Biochemist: The target is a thioredoxin domain-containing protein from Agaricomycetidae.

Target sequence: MPIYIADPSIDPVSLQTVPEKYLIFYASVVDGKMWCPDCVDVDPLIQEAFSGEDKPGALLVYVGNRTQWKTPSNIFRQAPWKVTGVPAIVKVKDGHPGERIVEGEITRDRLAEFVKAD

Starting minibinder: QNPAAAEYAAHLSPEQKARRRLLRQAMREVVALLRRQGAPPKEIRAVAREYHRLLRVPRPPRQ

This is the structural model for those sequences.
């Protein structure tokens, strides 16, 4: 199955109850591309890990434009998700944030171990 | 204005946009009703979860 994109109206509390086990936090698209080059660079690895019939379910959440993301009150920087940087992948454990892999940690081998260890 | 909304909307036909608007309106109305009736927060979250499941969209295939 494909990776799904969350409705932009979804709030951080509703993310605790989604059926997907993984949340992917990405920079939003501005002028045709994500404003964060690291998100663009890891996207092939993300597709490889989560896109497909036998892959774990993942929900893609855009965090906002650069200005919105730089604001400390950005809703994804706050509880419960406390995302510190994009790209980030966070496991959902019993409706709470679990283990995560962020930014430069997202390599082919590290991501494979991250999803396998579950 | 919301960049996430712009990216999300780029995957929708006009019919899907209309469907989304109706589903969001329905969700807000049902949640408001349940709150007025004193429904437990867990029941309200379960209803919202179903609406968000209907509102998510597949990411387009890479080309």
């Amino acid at each position: 199955m494909p990776i799904y994109i969350a409705d932009p109206s979804i709030d951080p509390v509703s993310l605790q109850t989604v059926p997907e086990k993984y949340l992917i936090f990405y920079a939003s698209v501005v002028d045709g591309k994500m404003w964060c080059p690291d998100c663009v660079d890891v996207d092939p690895l993300i597709q490889e890990a989560f896109s497909g019939e036998d892959k774990p379910g993942a929900l893609l959440v855009y965090v906002g434009n650069r200005t919105q993301w730089k604001t400390p009150s950005n809703i994804f920087r706050q509880a419960p998700w406390k995302v510190t940087g994009v790209p980030a992948i966070v496991k959902v454990k019993d409706g709470h944030p679990g283990e995560r892999i962020v930014e430069g940690e997202i390599t082919r081998d590290r991501l494979a171990e991250f999803v396998k260890a579950d | 204005q919301n960049p996430a909304a712009a990216e999300y909307a780029a995957h929708l036909s006009p019919e899907q946009k209309a469907r989304r608007r109706l589903l969001r309106q329905a969700m807000r109305e049902v949640v408001a009703l349940l709150r007025r009736q004193g429904a437990p927060p867990k029941e309200i979250r379960a209803v919202a979860r179903e609406y968000h499941r209907l509102l998510r969209v597949p990411r387009p295939p890479r080309q």

Structural biologist: All structures and binding effects here are computed rather than measured, so they may be mistaken.

Biochemist: Does R45L+P58V in the binder favour or disfavour binding?

Structural biologist: It is predicted to do neither, so the starting sequence remains the working design. In helix 3, R45 only grazes target V13, while leucine rests against V13 and T17. At loop position 58, valine meets target P2 and Y4, as proline does. Binder R24 loses its hydrogen bond to target S9, possibly offsetting the added packing.

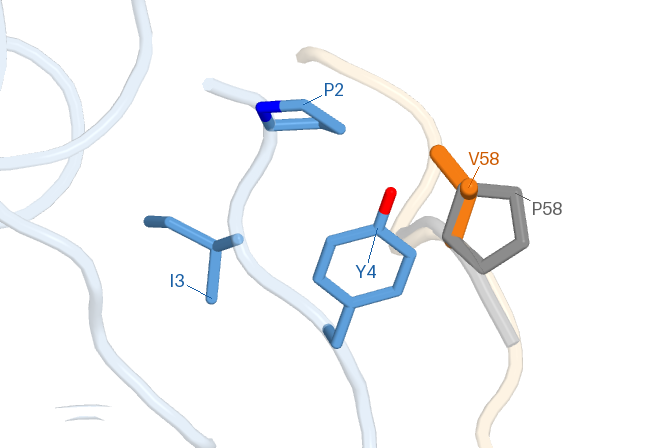
P58V beside target P2, I3 and Y4, with the old side chain gray, the new one orange and target residues blue. Throughout, dashed lines are the polar contacts of just the one model drawn; the text follows the consensus of the predictions, so the two can differ.

Biochemist: Does L55Y+R56F weaken the interaction?

Structural biologist: Yes, the predicted interaction weakens. In the working design, L55 lies against target D7, and R56 contacts target Y4 and forms a salt bridge with E20. The candidate cannot be placed reliably, so crowding by the two rings is only a guess.

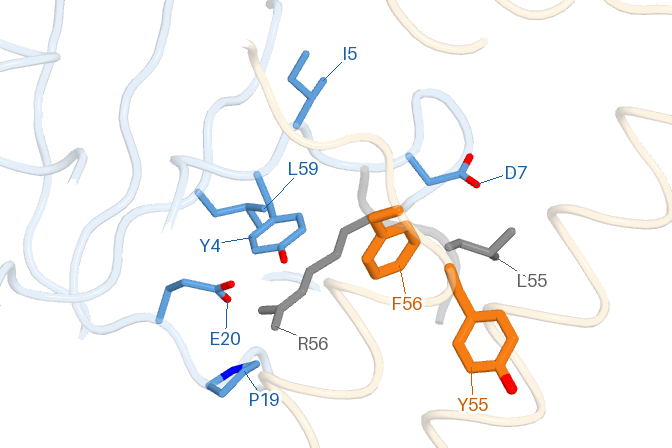
L55Y+R56F near target Y4, D7 and E20.

Biochemist: Is R56E likely to strengthen binding?

Structural biologist: No, it is predicted to be neutral. Glutamate keeps the contact with target Y4 and adds L59, but puts a negative charge near E20. Binder R20 also loses its salt bridge to target D7. Apparently neither bridge is essential here.

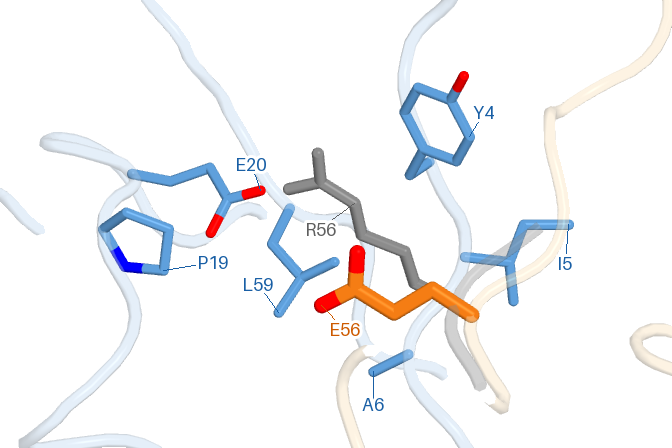
R56E with target Y4, E20 and L59.

Biochemist: Does R24W+R56L improve complementarity at the interface?

Structural biologist: No, modelled binding worsens. The pair removes the arginines that bond to target S9 and E20, and hydrophobic replacements may suit those polar partners poorly. Without a dependable bound structure, I cannot blame either substitution individually.

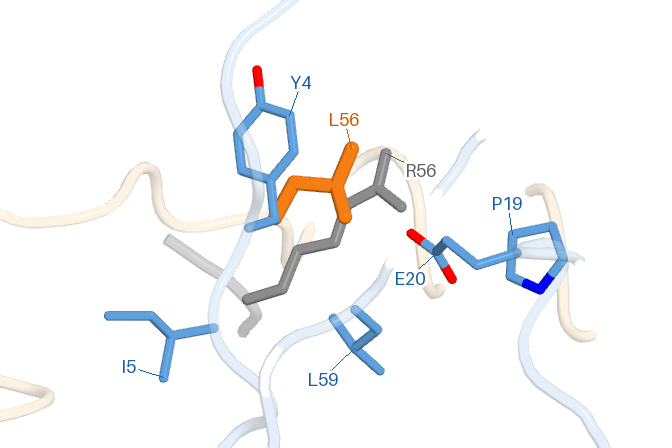
R56L with target Y4, P19 and E20.

Biochemist: Is binding stronger or weaker with A32S?

Structural biologist: Neither; it is computed to be about equal. Alanine and serine both lack a lasting target contact at this helix 2 position, and we keep alanine.

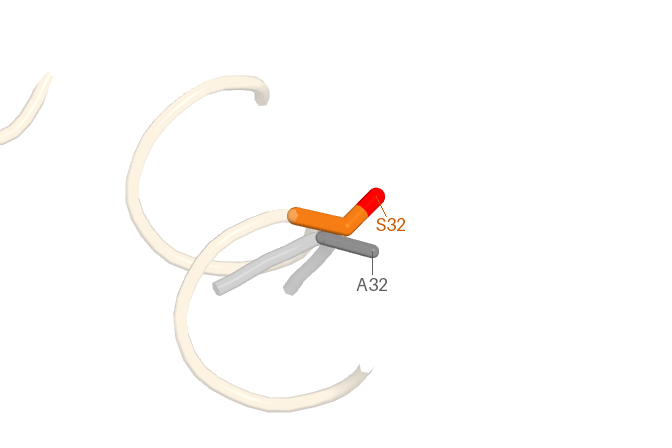
A32S, with no target residue near enough to draw.

Biochemist: Does Y8N favour or disfavour binding?

Structural biologist: Neither, by prediction. In helix 1, tyrosine lies against target I5, D7 and P8; the smaller asparagine retains I5 and P8, which may be enough. Binder R24 meanwhile trades its hydrogen bond to target S9 for packing against D7.

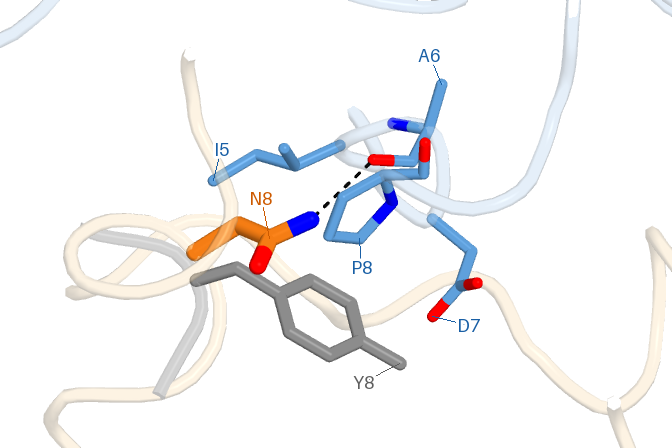
Y8N beside target I5, A6, D7 and P8.

Biochemist: Does L55K+R56E+R59K weaken the interaction?

Structural biologist: Yes, it is expected to, so we still keep the starting sequence. There, loop residue R59 makes a backbone hydrogen bond with target I3, contacts I5 and L60, and pairs with D43. The candidate's binding geometry is uncertain. Since R56E alone is neutral, I suspect the lysines or the combination.

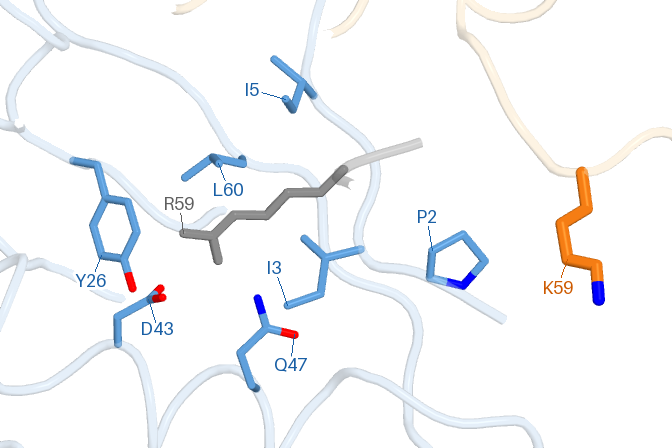
R59K, laid onto the earlier design's pose, near target I3, I5, D43 and L60.

Biochemist: Is A48V likely to strengthen binding?

Structural biologist: Yes, the predicted gain is large, and this becomes the working design. Alanine in helix 3 brushes target S14, and valine brushes both D11 and S14. Farther away, binder N2 gains a hydrogen bond to target Q68, and binder A4 and E7 meet target G64 and V30 respectively, while binder Y8 leaves target D7. The light local contacts hardly explain the gain; perhaps valine adjusts how the whole binder sits.

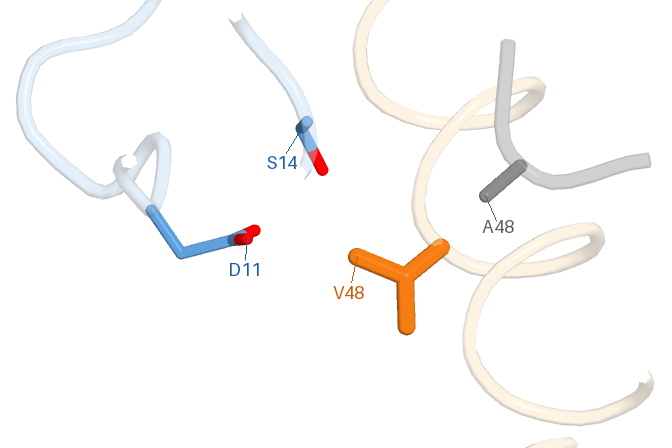
A48V beside target D11 and S14.

Biochemist: Does Y51F improve the fit to the target?

Structural biologist: No, computed binding worsens. Neither ring at this helix 3 position holds a target contact, so removing the hydroxyl presumably acts indirectly. The contacts just gained by binder N2, A4 and E7 disappear. Instead, A4 and E7 meet target Y62, and binder Y8 meets target A6.

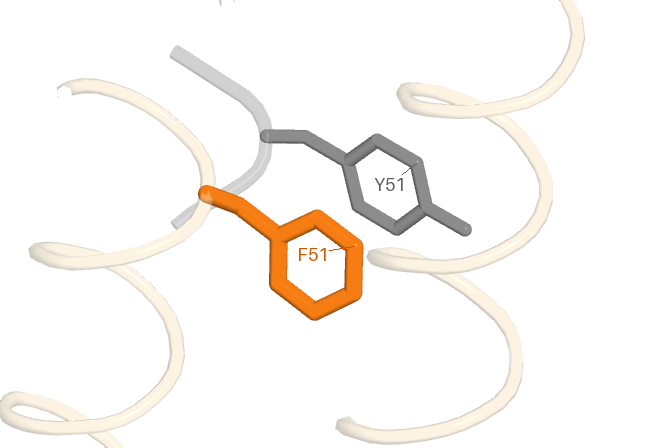
Y51F, with no target residue within drawing range.

Biochemist: Stronger or weaker with K17R+Y51F?

Structural biologist: Weaker, in the prediction, so neither is adopted. Neither position engages the target consistently, before or after. The contacts elsewhere change just as with Y51F alone, suggesting that K17R in helix 2 adds little.

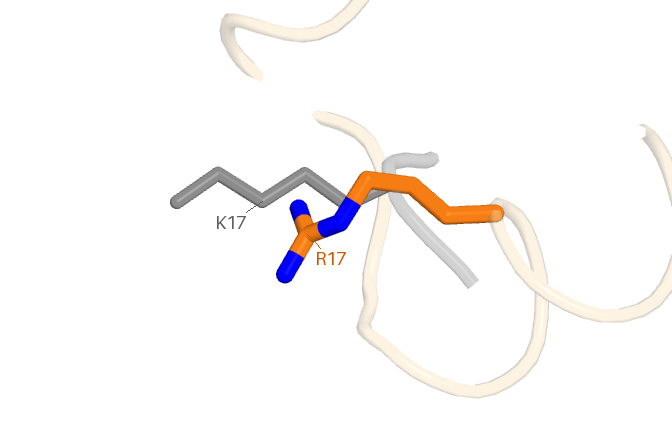
K17R, with no target residue close enough to show.

Biochemist: Does A4G+R20K+R59V favour or disfavour binding?

Structural biologist: It favours predicted binding, and all three enter the working design. Glycine gives up alanine's contact with target G64 and skims P8, S28 and Y62. K20 loses the salt bridge to target D7. V59 loses the one to target D43 but keeps the backbone bond to I3 and the packing against I3, I5 and L60, a hydrophobic patch that plausibly suits valine.

The binder also shifts: its Q1 replaces N2 in bonding to target Q68, its N2 and P3 reach target P8 and V63, and its E7 lets go of target V30 and D31. No single substitution can take the credit.

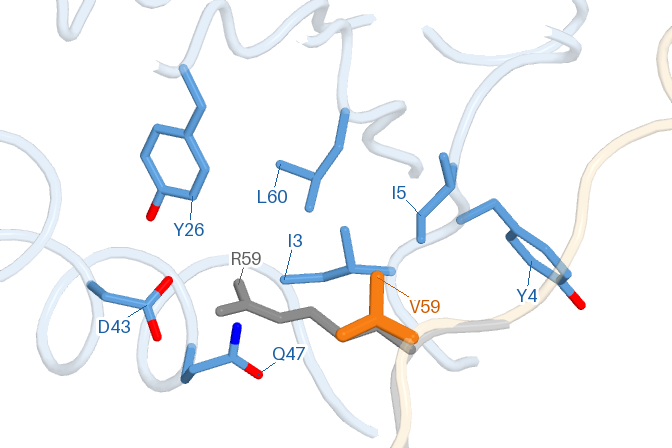
R59V among target I3, I5, D43 and L60.

Biochemist: Does E7Q+H52N weaken the interaction?

Structural biologist: Yes, the modelled interaction weakens greatly. Glutamine keeps the hydrogen bond to the target's V29 backbone and the packing with V29 and Y62, but loses S28. In helix 3, N52 retains histidine's contacts with target I10 and V18 and adds hydrogen bonds to T17 and the S14 backbone. Binder Q1 loses its bond to target Q68. The contacts don't readily explain so large a drop, though new hydrogen bonds must always repay the cost of displacing water.

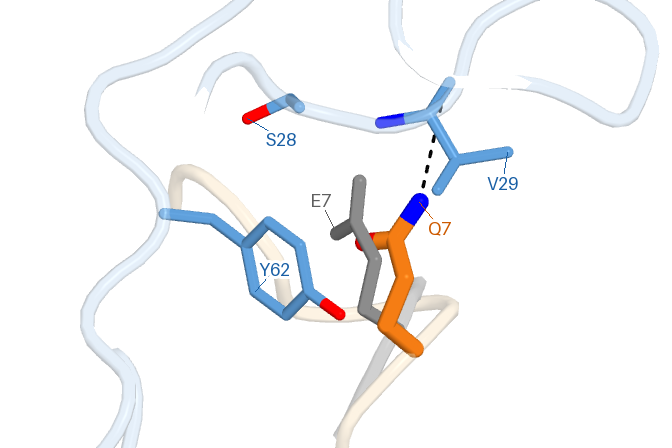
E7Q beside target S28, V29 and Y62.

Biochemist: Is E7T+R24N likely to strengthen binding?

Structural biologist: No, it is predicted to weaken it sharply. Threonine also keeps target V29 and Y62 while losing S28. In the working design, R24 forms a salt bridge with target D7 and a hydrogen bond with S9; the shorter, neutral asparagine makes neither. Binder P3 gains packing, but Q1, R45 and R49 lose contacts. This candidate and the previous one both remove E7's charge, which is suggestive, although neither isolates it.

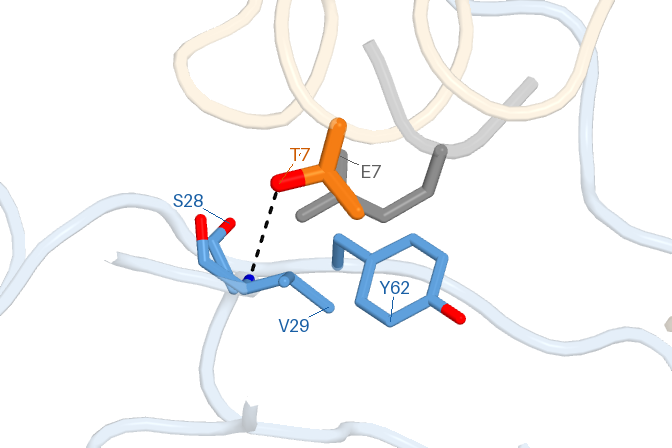
E7T beside target S28, V29 and Y62.

Biochemist: Does M27F+Y51F improve complementarity?

Structural biologist: Yes, computed binding improves, and both join the working design. In helix 2, F27 reaches the target's hydrophobic I10, where methionine has no stable contact. Position 51 still makes none. Binder Y8 gains a hydrogen bond to target D7, and binder V48 meets target T17 as binder R49 loses its bond there. Y51F alone is unfavourable earlier, which points toward F27, but the surrounding design has changed too.

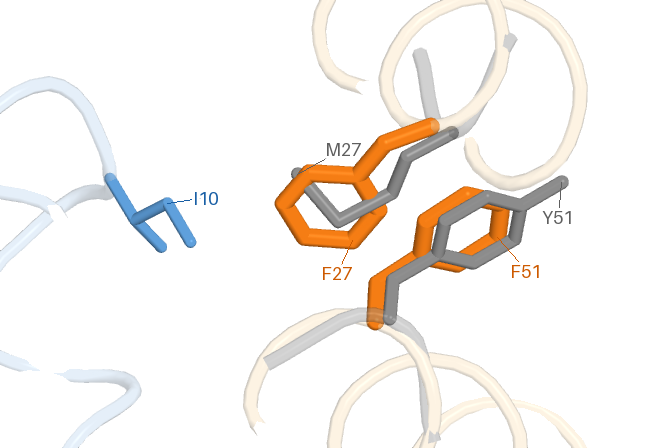
M27F+Y51F with target I10.

Biochemist: Stronger or weaker with E50A+L55N?

Structural biologist: Stronger, as modelled, and both are carried forward. L55 lies against target D7 and I10, whereas asparagine hydrogen-bonds to D7, plausibly making a better neighbour for a carboxylate. Position 50 has no persistent target contact either way, though alanine could help by stabilising helix 3. Binder F51 now meets target D7, and binder A5 meets target P8. Binder R24 touches target S9 without its hydrogen bond, and binder F27 and V48 lose target I10 and T17 respectively.

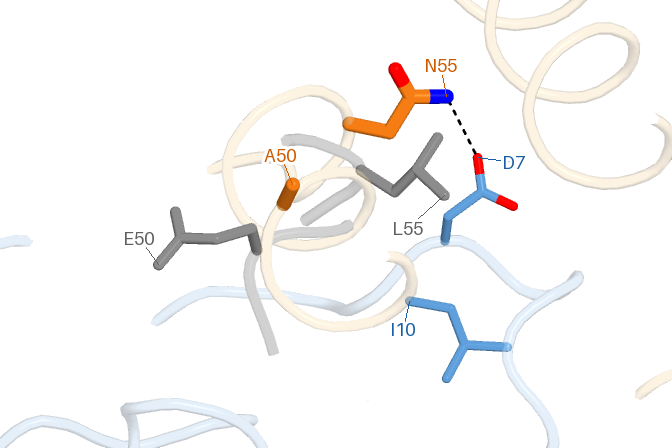
E50A+L55N with target D7 and I10.

Biochemist: Does V59W favour or disfavour binding?

Structural biologist: It strongly disfavours predicted binding. Tryptophan keeps the backbone bond to target I3 and contacts with I5 and L60, but no longer nestles against I3. Nearby, binder R62 loses its salt bridge to target D43 and its contact with Q47, while binder R49 gains target V18. The bulky ring may displace the binder's tail.

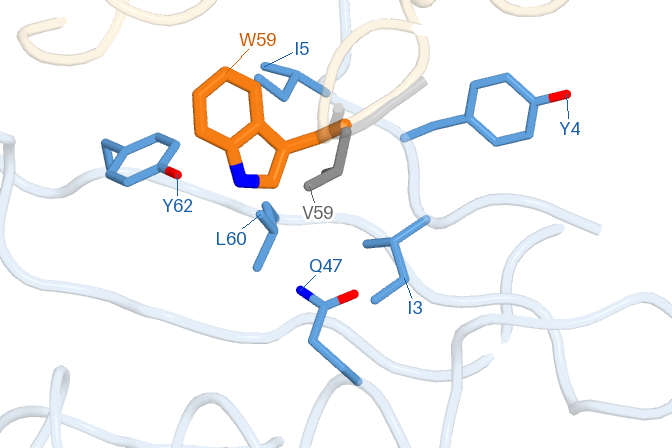
V59W among target I3, I5, Q47 and L60.

Biochemist: Does Q1M weaken the interaction?

Structural biologist: No, the computed interaction is essentially unaffected, and Q1 stays. Either residue at the binder's tip only skims target Q68. Binder R62 adds packing against target D43 without evident benefit.

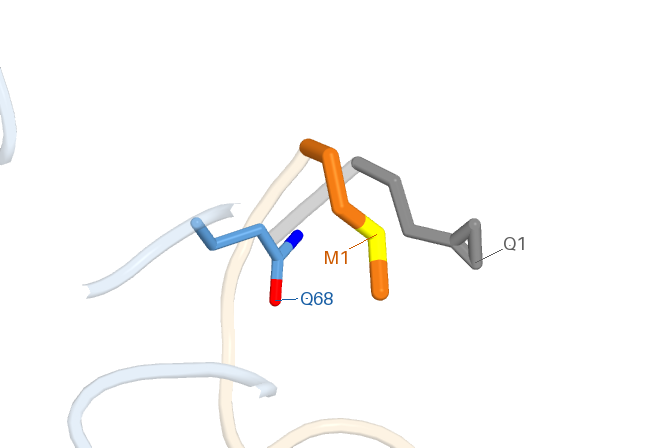
Q1M beside target Q68.

Biochemist: Is Y8F+R56K+V57M likely to strengthen binding?

Structural biologist: No, binding is expected to be far weaker. Phenylalanine lacks the hydroxyl that Y8 can offer target D7, lysine shortens the side chain paired with target E20, and methionine alters a residue whose backbone bonds to target I5. No trustworthy bound arrangement emerges, so the cause remains unresolved.

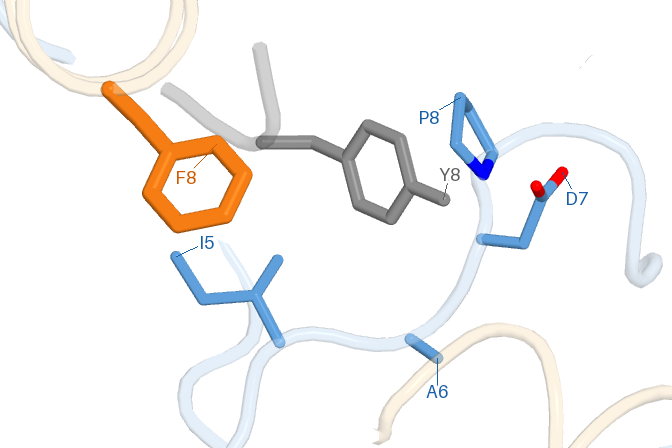
Y8F, laid onto the earlier design's pose, near target I5, A6, D7 and P8.

Biochemist: Which design comes out best overall?

Structural biologist: The one carrying A4G+R20K+M27F+A48V+E50A+Y51F+L55N+R59V. It is predicted to bind far better than the start, with a confidently modelled interface.

Final sequence: QNPGAAEYAAHLSPEQKARKRLLRQAFREVVALLRRQGAPPKEIRAVVRAFHRLNRVPVPPRQ

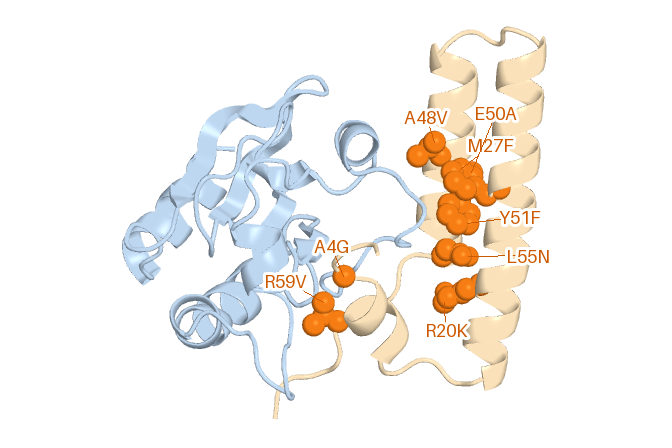
The whole final complex, with the target pale blue, the binder pale orange and side chains that differ from the start as orange spheres.

Biochemist: What does this target want from a binder?

Structural biologist: The predictions favour a loop whose V57 and V59 pair backbone to backbone with target I5 and I3, while binder P58 covers target P2 and Y4. A compact hydrophobic side chain suits position 59, with binder R62 reaching target D43.

Around target D7, they favour hydrogen-bond donors and positive charge, supplied by binder Y8, N55 and R24. Binder F51 and H52 lay their rings against target I10, and binder E7 sits against target S28, V29 and Y62. Valine at binder position 48 gives the clearest gain from a single substitution, whereas F51 appears favourable only in a candidate that also brings F27.

They argue against tryptophan at 59 and, less specifically because the substitutions come in groups, against replacing binder E7, R24 or H52, or making R56 hydrophobic. Extra hydrogen bonds or salt bridges alone do not guarantee better predicted binding.